Designing a minibinder against a SoxZ domain-containing protein

The target is a sulphur oxidation protein SoxZ domain-containing protein from Gammaproteobacteria.

Target sequence: MRAQPGWEDRLGEVIGGRFVRGDFSRLRLQVSHPMDNGLVGGIPEFFLNQAELRAADGQVLAALELYPAVAENPSLSLEVKGEQDTRLWLRDNNGNEFEAAL

Starting binder sequence: GHLLKIGIPYLIKGEYYLARIIVRNDENDPGKLIVDAYLYKSWFDDDEDDFIPADTPVFSMSKTVPADSQDAVLAAIAEAMRKFYDIYLELLQ

Predicted complex (target, then binder):
């Protein structure tokens, strides 16, 4: 689905939280991004193509190559062992970068 | 148990899929980790506030990597992400 008018003001906004359950931190995150796959005429590809989840010390816990298959405003689910602060870094194919502390 | 679990929603020709990667200990070999990857047909469940995978994946793979190599773990995850894209391209045809 195409993003609502005014989507540019919310581009890259990350909404969500971290829940600790037993030995794990569960992260539920929605990232505001249209994720246009280029299959709709007149609308070029515009999608998040990289994501990194980093620990507080900078260790990369996950590094993901994202492709235009990913749904719009993607709801990402992550679960990592331990209770720890993390940082999410994202980049799209137009060079926009986004960060969120979690 | 596992060390890392990742879920990413895909939208392919109007249908949702869930790409899932799990990094877990090899219970039979403590020097190894197993990276499992699955692609499921899926839907978003408002009551669960999450994507619910179908019972059977449309694609799966598994790779064993040394537990002491971060680079090997990240490479296995990258391989899985590339495989998901290959399946996406096949499903588009």
């Amino acid at each position: 689905m195409r993003a609502q008018p005014g989507w540019e003001d919310r581009l890259g906004e990350v909404i969500g939280g971290r829940f600790v359950r037993g030995d794990f931190s569960r992260l539920r995150l929605q990232v505001s991004h249209p994720m246009d796959n280029g299959l709709v005429g007149g609308i070029p590809e515009f999608f998040l193509n990289q994501a990194e989840l980093r620990a507080a010390d900078g260790q990369v816990l996950a590094a993901l190559e994202l492709y235009p298959a990913v749904a719009e405003n993607p709801s990402l689910s992550l679960e990592v062992k331990g209770e720890q602060d993390t940082r999410l870094w994202l980049r799209d194919n137009n060079g926009n970068e986004f960060e969120a502390a979690l | 148990g596992h060390l890392l679990k990742i879920g990413i929603p895909y939208l392919i020709k109007g249908e949702y899929y869930l790409a899932r990667i799990i990094v877990r200990n090899d219970e039979n070999d403590p020097g190894k980790l197993i990276v499992d990857a699955y692609l499921y047909k899926s839907w978003f469940d408002d009551d669960e506030d999450d994507f619910i995978p179908a019972d059977t994946p449309v694609f799966s793979m598994s790779k064993t990597v040394p537990a002491d190599s971060q680079d090997a773990v990240l490479a296995a995850i990258a391989e899985a992400m590339r495989k998901f894209y290959d399946i996406y391209l096949e499903l588009l045809q």

All structures and binding effects here are model predictions, and experiments might show something different.

1. With P9A in place, the binder is predicted to match the starting design, which remains the template, meaning the best design so far. In the binder's first strand, P9 makes a backbone hydrogen bond with target A71 and rests against target A71, P74 and S75. Alanine gives up that packing but has the backbone NH that proline lacks, and it adds a backbone bond with target S75, which binder F51 now touches too. The gains and losses may cancel.

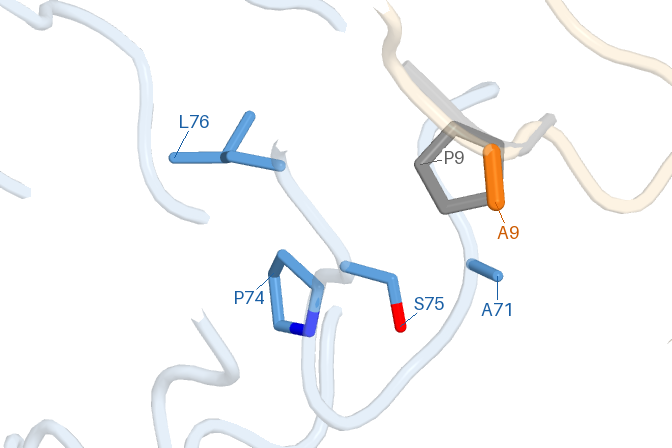
P9A beside target A71, P74, S75 and L76, with the old side chain in gray, the new one in orange and target residues in blue. In every panel, a dashed line is a polar contact in that particular model; the discussion ignores those that don't recur across predictions.

2. Carrying I8F, the binder is expected to attach less firmly, so I8 stays. Both side chains reach from the first strand to target V70 and L76, so the contact partners alone do not explain the loss. Possibly a rigid aromatic ring fits this hydrophobic spot less comfortably than the smaller, branched isoleucine.

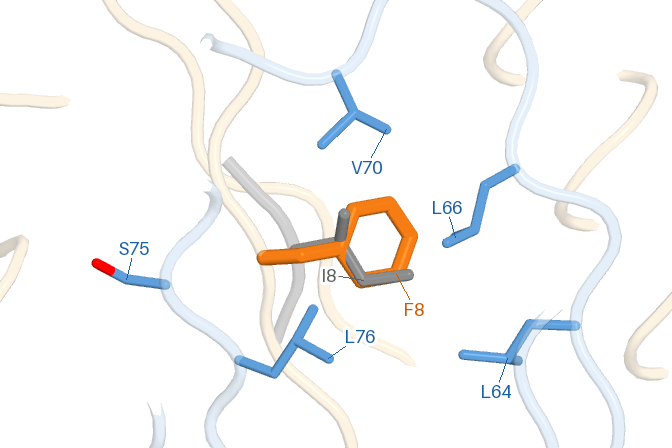
I8F among target L64, L66, V70 and L76.

3. The binder is changed by L3F, with no net effect on predicted binding, and the template is unchanged. This first-strand position keeps its backbone bond with target K81, and the new ring lies against target F24 and E79. Binder H2 loses its contacts with those same residues, suggesting that one side chain simply takes over from its neighbor.

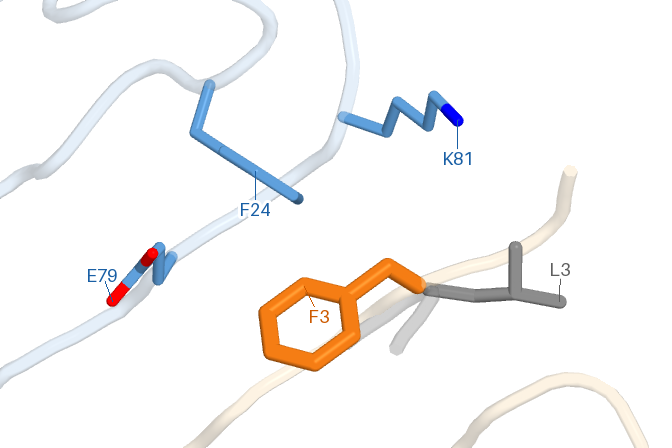
L3F near target F24, E79 and K81.

4. If the binder acquires M81S, the modelled complex is as stable as before, and the substitution is not kept. From the binder's helix, M81 reaches target L64 and L66. The short, polar serine meets target E65 instead, while binder I77 picks up target A62. Methionine's hydrophobic contacts appear replaceable in this setting.

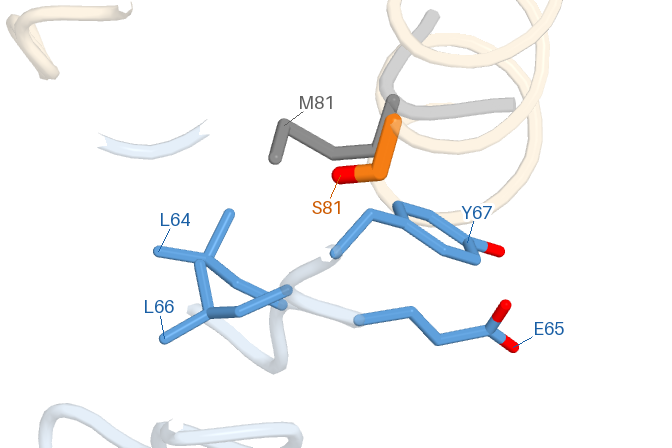
M81S alongside target L64, E65, L66 and Y67.

5. G7D/R82K pushes predicted binding neither up nor down, and the template stands. In the first strand, aspartate retains glycine's backbone bond with target S77. On the helix, lysine only grazes target Y67, as arginine does. New contacts from binder L3 to target K81 and from binder I77 to target A62 bring no evident benefit.

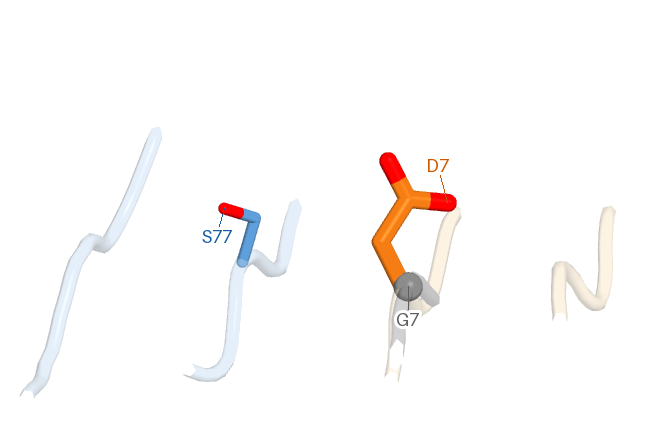
G7D opposite target S77.

6. The binder bearing G7A is predicted to stick as well as the template, which keeps G7. The backbone bond with target S77 survives again, although the salt bridge between binder D50 and target R26 disappears. Since glycine, alanine and aspartate are all accommodated, this position probably works through its main chain.

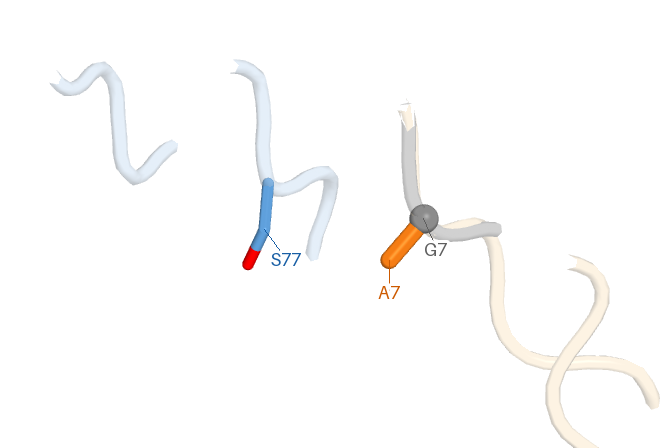
G7A opposite target S77.

7. With I8S in place, the binder underperforms the template in the predictions, and the mutant is dropped. Serine forms a hydrogen bond to the backbone of target S75 but abandons target V70 and L76. Binder L11 also loses its packing against target A71, as does binder L92 against target L39. Together with I8F, this suggests a site that prefers a medium-sized aliphatic side chain, whose burial a hydrogen bond does not replace.

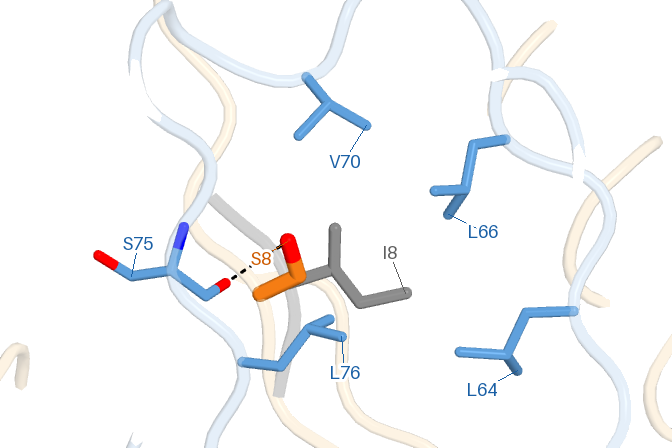
I8S among target V70, S75 and L76.

8. Carrying L74F/I77F, the binder is expected to attach more firmly, and this mutant becomes the template. On the helix, L74 touches target V60 and A62, whereas F74 spreads across target V60, L61, A62 and A63. Binder I77 scarcely reaches target A63 and L64, whereas F77 settles onto target A62 and L64. Binder M81 and R82 also gain target Y67, while binder I6 and L92 lose target L78 and L39, respectively. Broad rings plausibly cover the target's small alanines better, but this pair does not show how the credit divides.

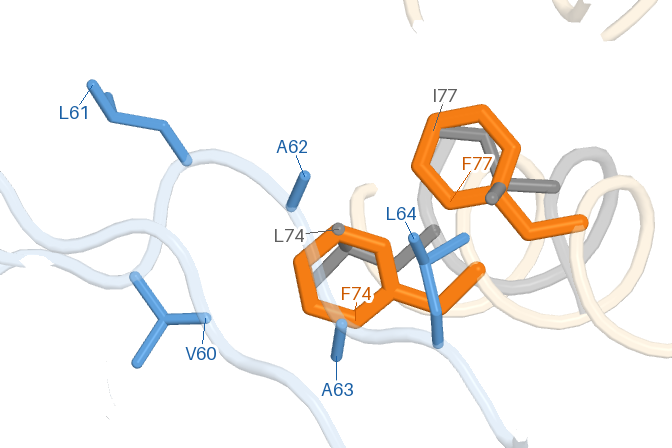
L74F/I77F against the target stretch from V60 to L64.

9. The binder is changed by Y10L, and what follows is a predicted enhancement of binding, so the substitution joins the template. Like tyrosine, leucine at this first-strand position contacts target A69 and V70. Elsewhere, binder Y16 meets target A71 and binder L92 regains target L39, while binder D50 loses its salt bridge with target R26. A smaller, wholly nonpolar side chain may let the binder sit better on this hydrophobic loop, though the unchanged partners leave the cause uncertain.

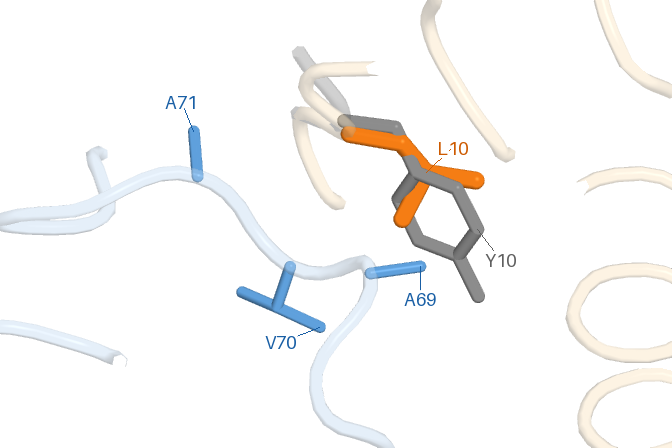
Y10L beside target A69, V70 and A71.

10. Assuming the binder acquires K5A/E48P, the computed complex is as stable as before, and neither substitution is carried forward. In the first strand, alanine preserves both the backbone bond and the packing that lysine makes with target E79. In a binder loop, E48 only brushes target R28, while P48 bonds to it through the backbone as binder D49 and D50 let go of it. Binder I6 regains target L78, and binder R82 loses target Y67. The contacts seem merely redistributed.

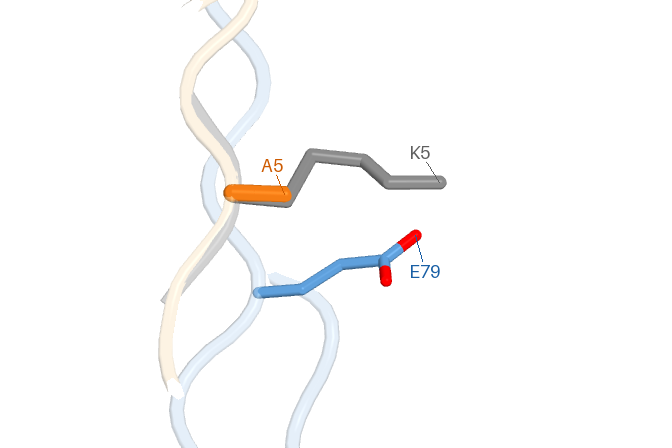
K5A opposite target E79.

11. L11D leaves predicted binding essentially where it is, so L11 remains. Aspartate keeps this first-strand position's backbone bond with target A69 and its packing against target A71, although binder M81 slips off target L64 and binder R82 off target Y67. Tolerance of a charge suggests that this side chain is not deeply buried.

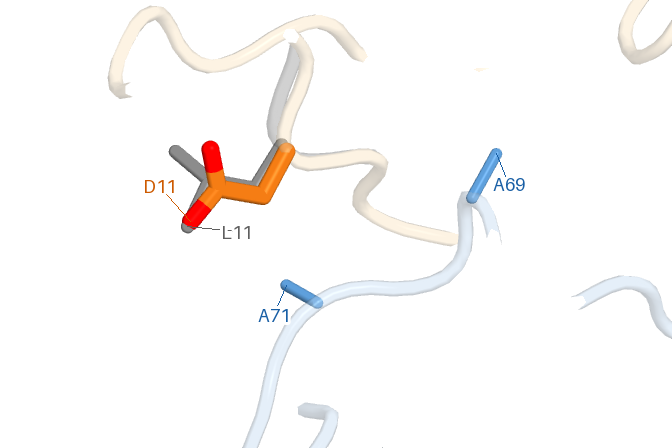
L11D near target A69 and A71.

12. The binder bearing Y16I/R82K is modelled to stick as well as the template, which is retained. In the second strand, Y16 leans on target A71, while isoleucine finds no lasting partner. On the helix, lysine takes over arginine's contact with target Y67. The tyrosine contact looks dispensable, and the two long, basic side chains look interchangeable here.

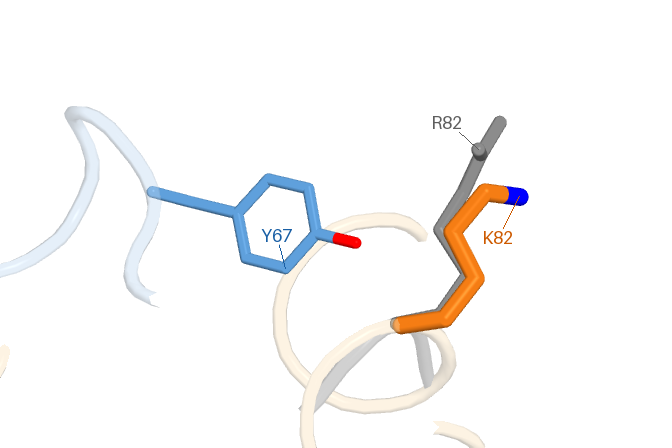
R82K next to target Y67.

13. With P9I in place, the binder is predicted to outperform the template and replaces it. Isoleucine gives up proline's packing against target A71 and P74, but keeps the backbone bond with target A71 and adds one with target S75. Alanine makes the same bonds without a net gain, albeit on an earlier template. The difference may be that isoleucine also lies against target S75 and, being beta-branched, favors a strand conformation.

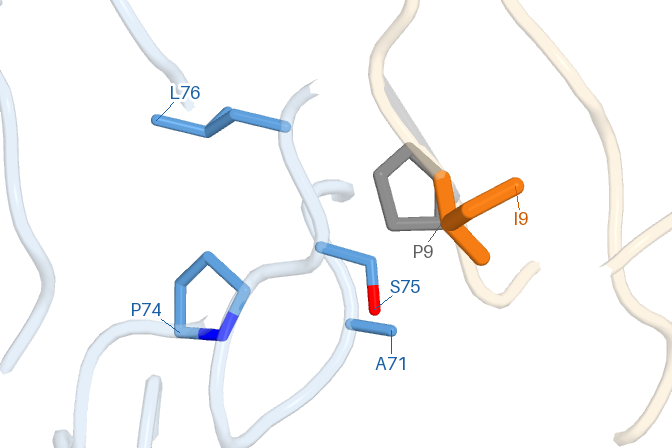
P9I beside target A71, P74, S75 and L76.

14. Carrying L11H/Y85L, the binder is expected to attach far less firmly, and the pair is discarded. Histidine keeps leucine's contacts with target A69 and A71 and adds target M1. On the helix, Y85 covers target Y67 and P68, but leucine reaches only Y67. Binder R82 loses target Y67 and binder Y88 loses its hydrogen bond to target N37, though binder H2 gains packing against target E79. Because position 11 tolerates aspartate, removal of the tyrosine ring is the likelier cause, but it is not isolated.

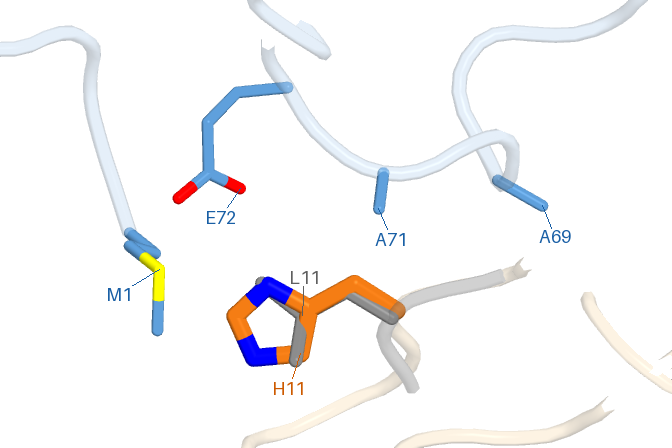
L11H near target M1, A69, A71 and E72.

15. The binder is changed by F74L/R82K, and the predicted result is impaired binding, so the template stands. Leucine holds target V60 and A62 but gives up L61 and A63, and lysine no longer stays on target Y67. Despite new backbone hydrogen bonds to target Y67, binder I6, M81 and Y85 lose target L64, L66 and P68, respectively. R82K has already appeared in neutral mutants, so suspicion falls mainly on the loss of the ring at position 74.

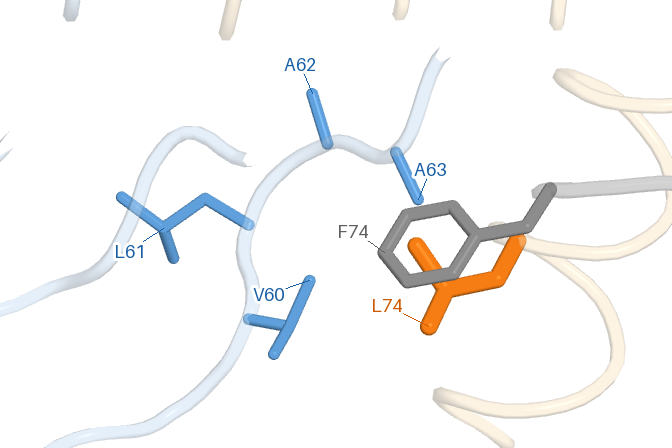
F74L against target V60, L61, A62 and A63.

16. If the binder acquires K5E/Y85E, the modelled complex is less stable, and neither substitution is kept. Binder E5 retains the backbone bond with target E79 but brings a negative charge close to that glutamate. Binder E85 touches target Y67 without reaching P68 as tyrosine does, and binder R82 loses target Y67. Charge repulsion and reduced packing are both plausible causes, and this mutant cannot separate them.

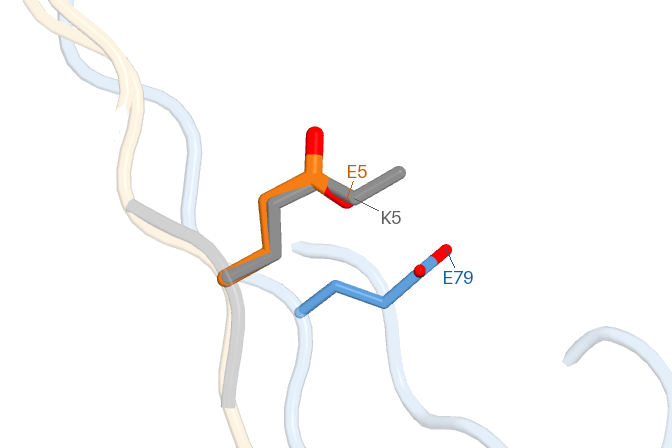
K5E opposite target E79.

17. F74V pushes predicted binding sharply downward, so F74 stays. Of the target stretch from V60 to A63 that the ring covers, valine touches only A63. Further along the helix, binder M81 and R82 lose target Y67, and binder Y85 loses target P68. This single substitution shows that position 74 matters in its own right. With the milder loss for the leucine-containing mutant, it suggests that a large side chain here helps seat the whole helix.

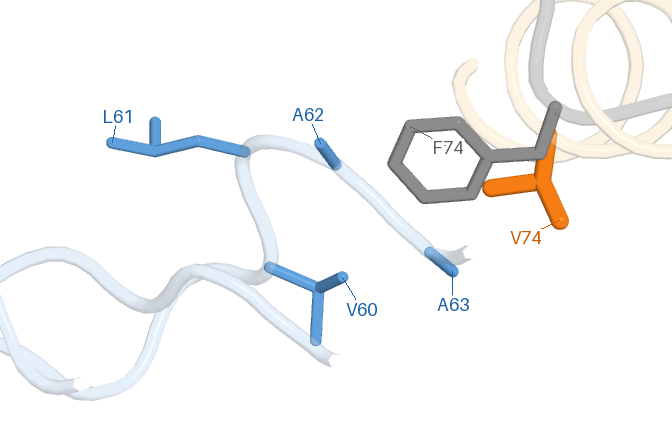
F74V against target V60, L61, A62 and A63.

18. The binder bearing I9P/F77I is predicted to stick worse than the template, so both reversions are rejected. Proline regains packing against target A71 but forfeits the backbone bond with target S75. Isoleucine only skims target A63 and L64, where phenylalanine rests on target A62 and L64. Binder L4 and I8 pick up target A62 and L64, respectively, apparently without compensating. Undoing P9I could account for the loss, so the separate value of F77 remains uncertain.

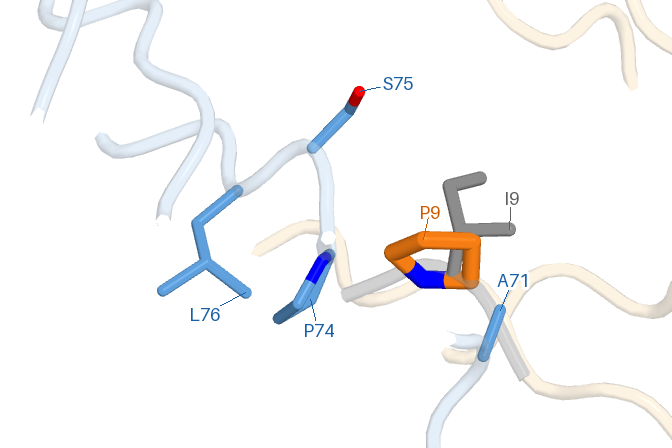
I9P beside target A71, P74, S75 and L76.

19. With Y88W in place, the binder matches the template in predicted binding, and Y88 is retained. On the helix, tyrosine forms a hydrogen bond to target N37 and touches target A69. Tryptophan loses the bond but spreads over target N37, L39 and A69, seemingly an even exchange of polar contact for extra packing.

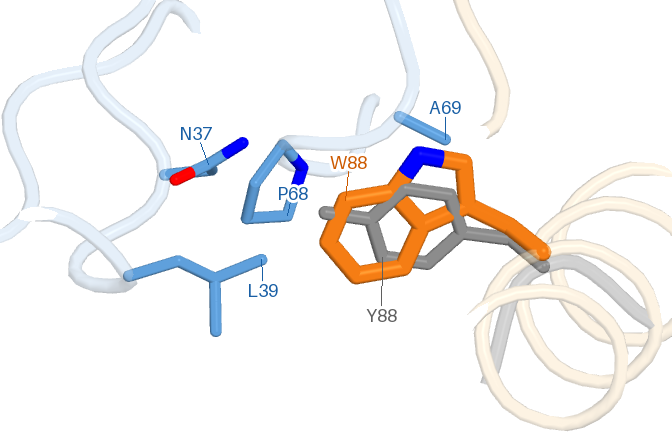
Y88W near target N37, L39, P68 and A69.

The best design overall is mutant 13, which carries P9I/Y10L/L74F/I77F. It is predicted to bind far better than the starting design, and its interface is modelled with confidence.

Final binder sequence: GHLLKIGIILLIKGEYYLARIIVRNDENDPGKLIVDAYLYKSWFDDDEDDFIPADTPVFSMSKTVPADSQDAVFAAFAEAMRKFYDIYLELLQ

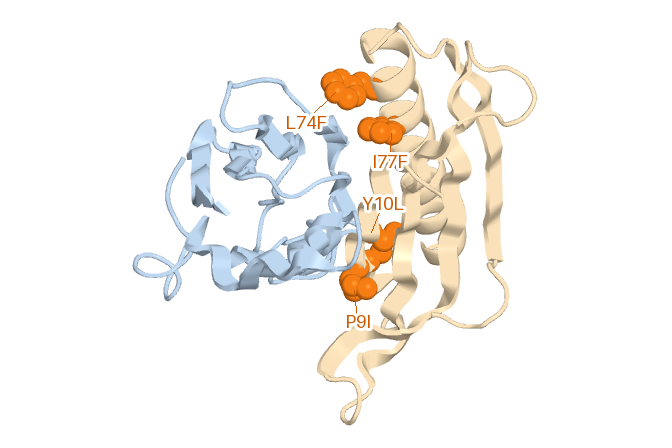
The whole final complex, with the target in pale blue, the binder in pale orange and the side chains of P9I/Y10L/L74F/I77F as orange spheres.

Against this target, the predictions favor a binder that combines a paired strand with a closely packed helix. Binder positions 5, 7, 9 and 11 make backbone bonds along target E79, S77, S75, A71 and A69. Positions 7 and 11 accept varied side chains, and position 5 appears to accept alanine as well as lysine. Positions 8 to 10 do best with aliphatic residues: isoleucine at 8 against target V70 and L76, isoleucine at 9 against target S75, and leucine at 10 against target A69 and V70.

On the helix, the predictions favor aromatic rings. The clearest case is F74 over target V60 to A63. Support for F77 over target A62 and L64, and for Y85 over target Y67 and P68, comes only from paired substitutions. Binder positions 81, 82 and 88 are more forgiving of the changes tried. The choices to avoid are phenylalanine or serine at 8, proline in place of isoleucine at 9, and a smaller side chain at 74. With less certainty, the predictions also argue against removing the ring at 85 or placing a negative charge at 5, beside target E79.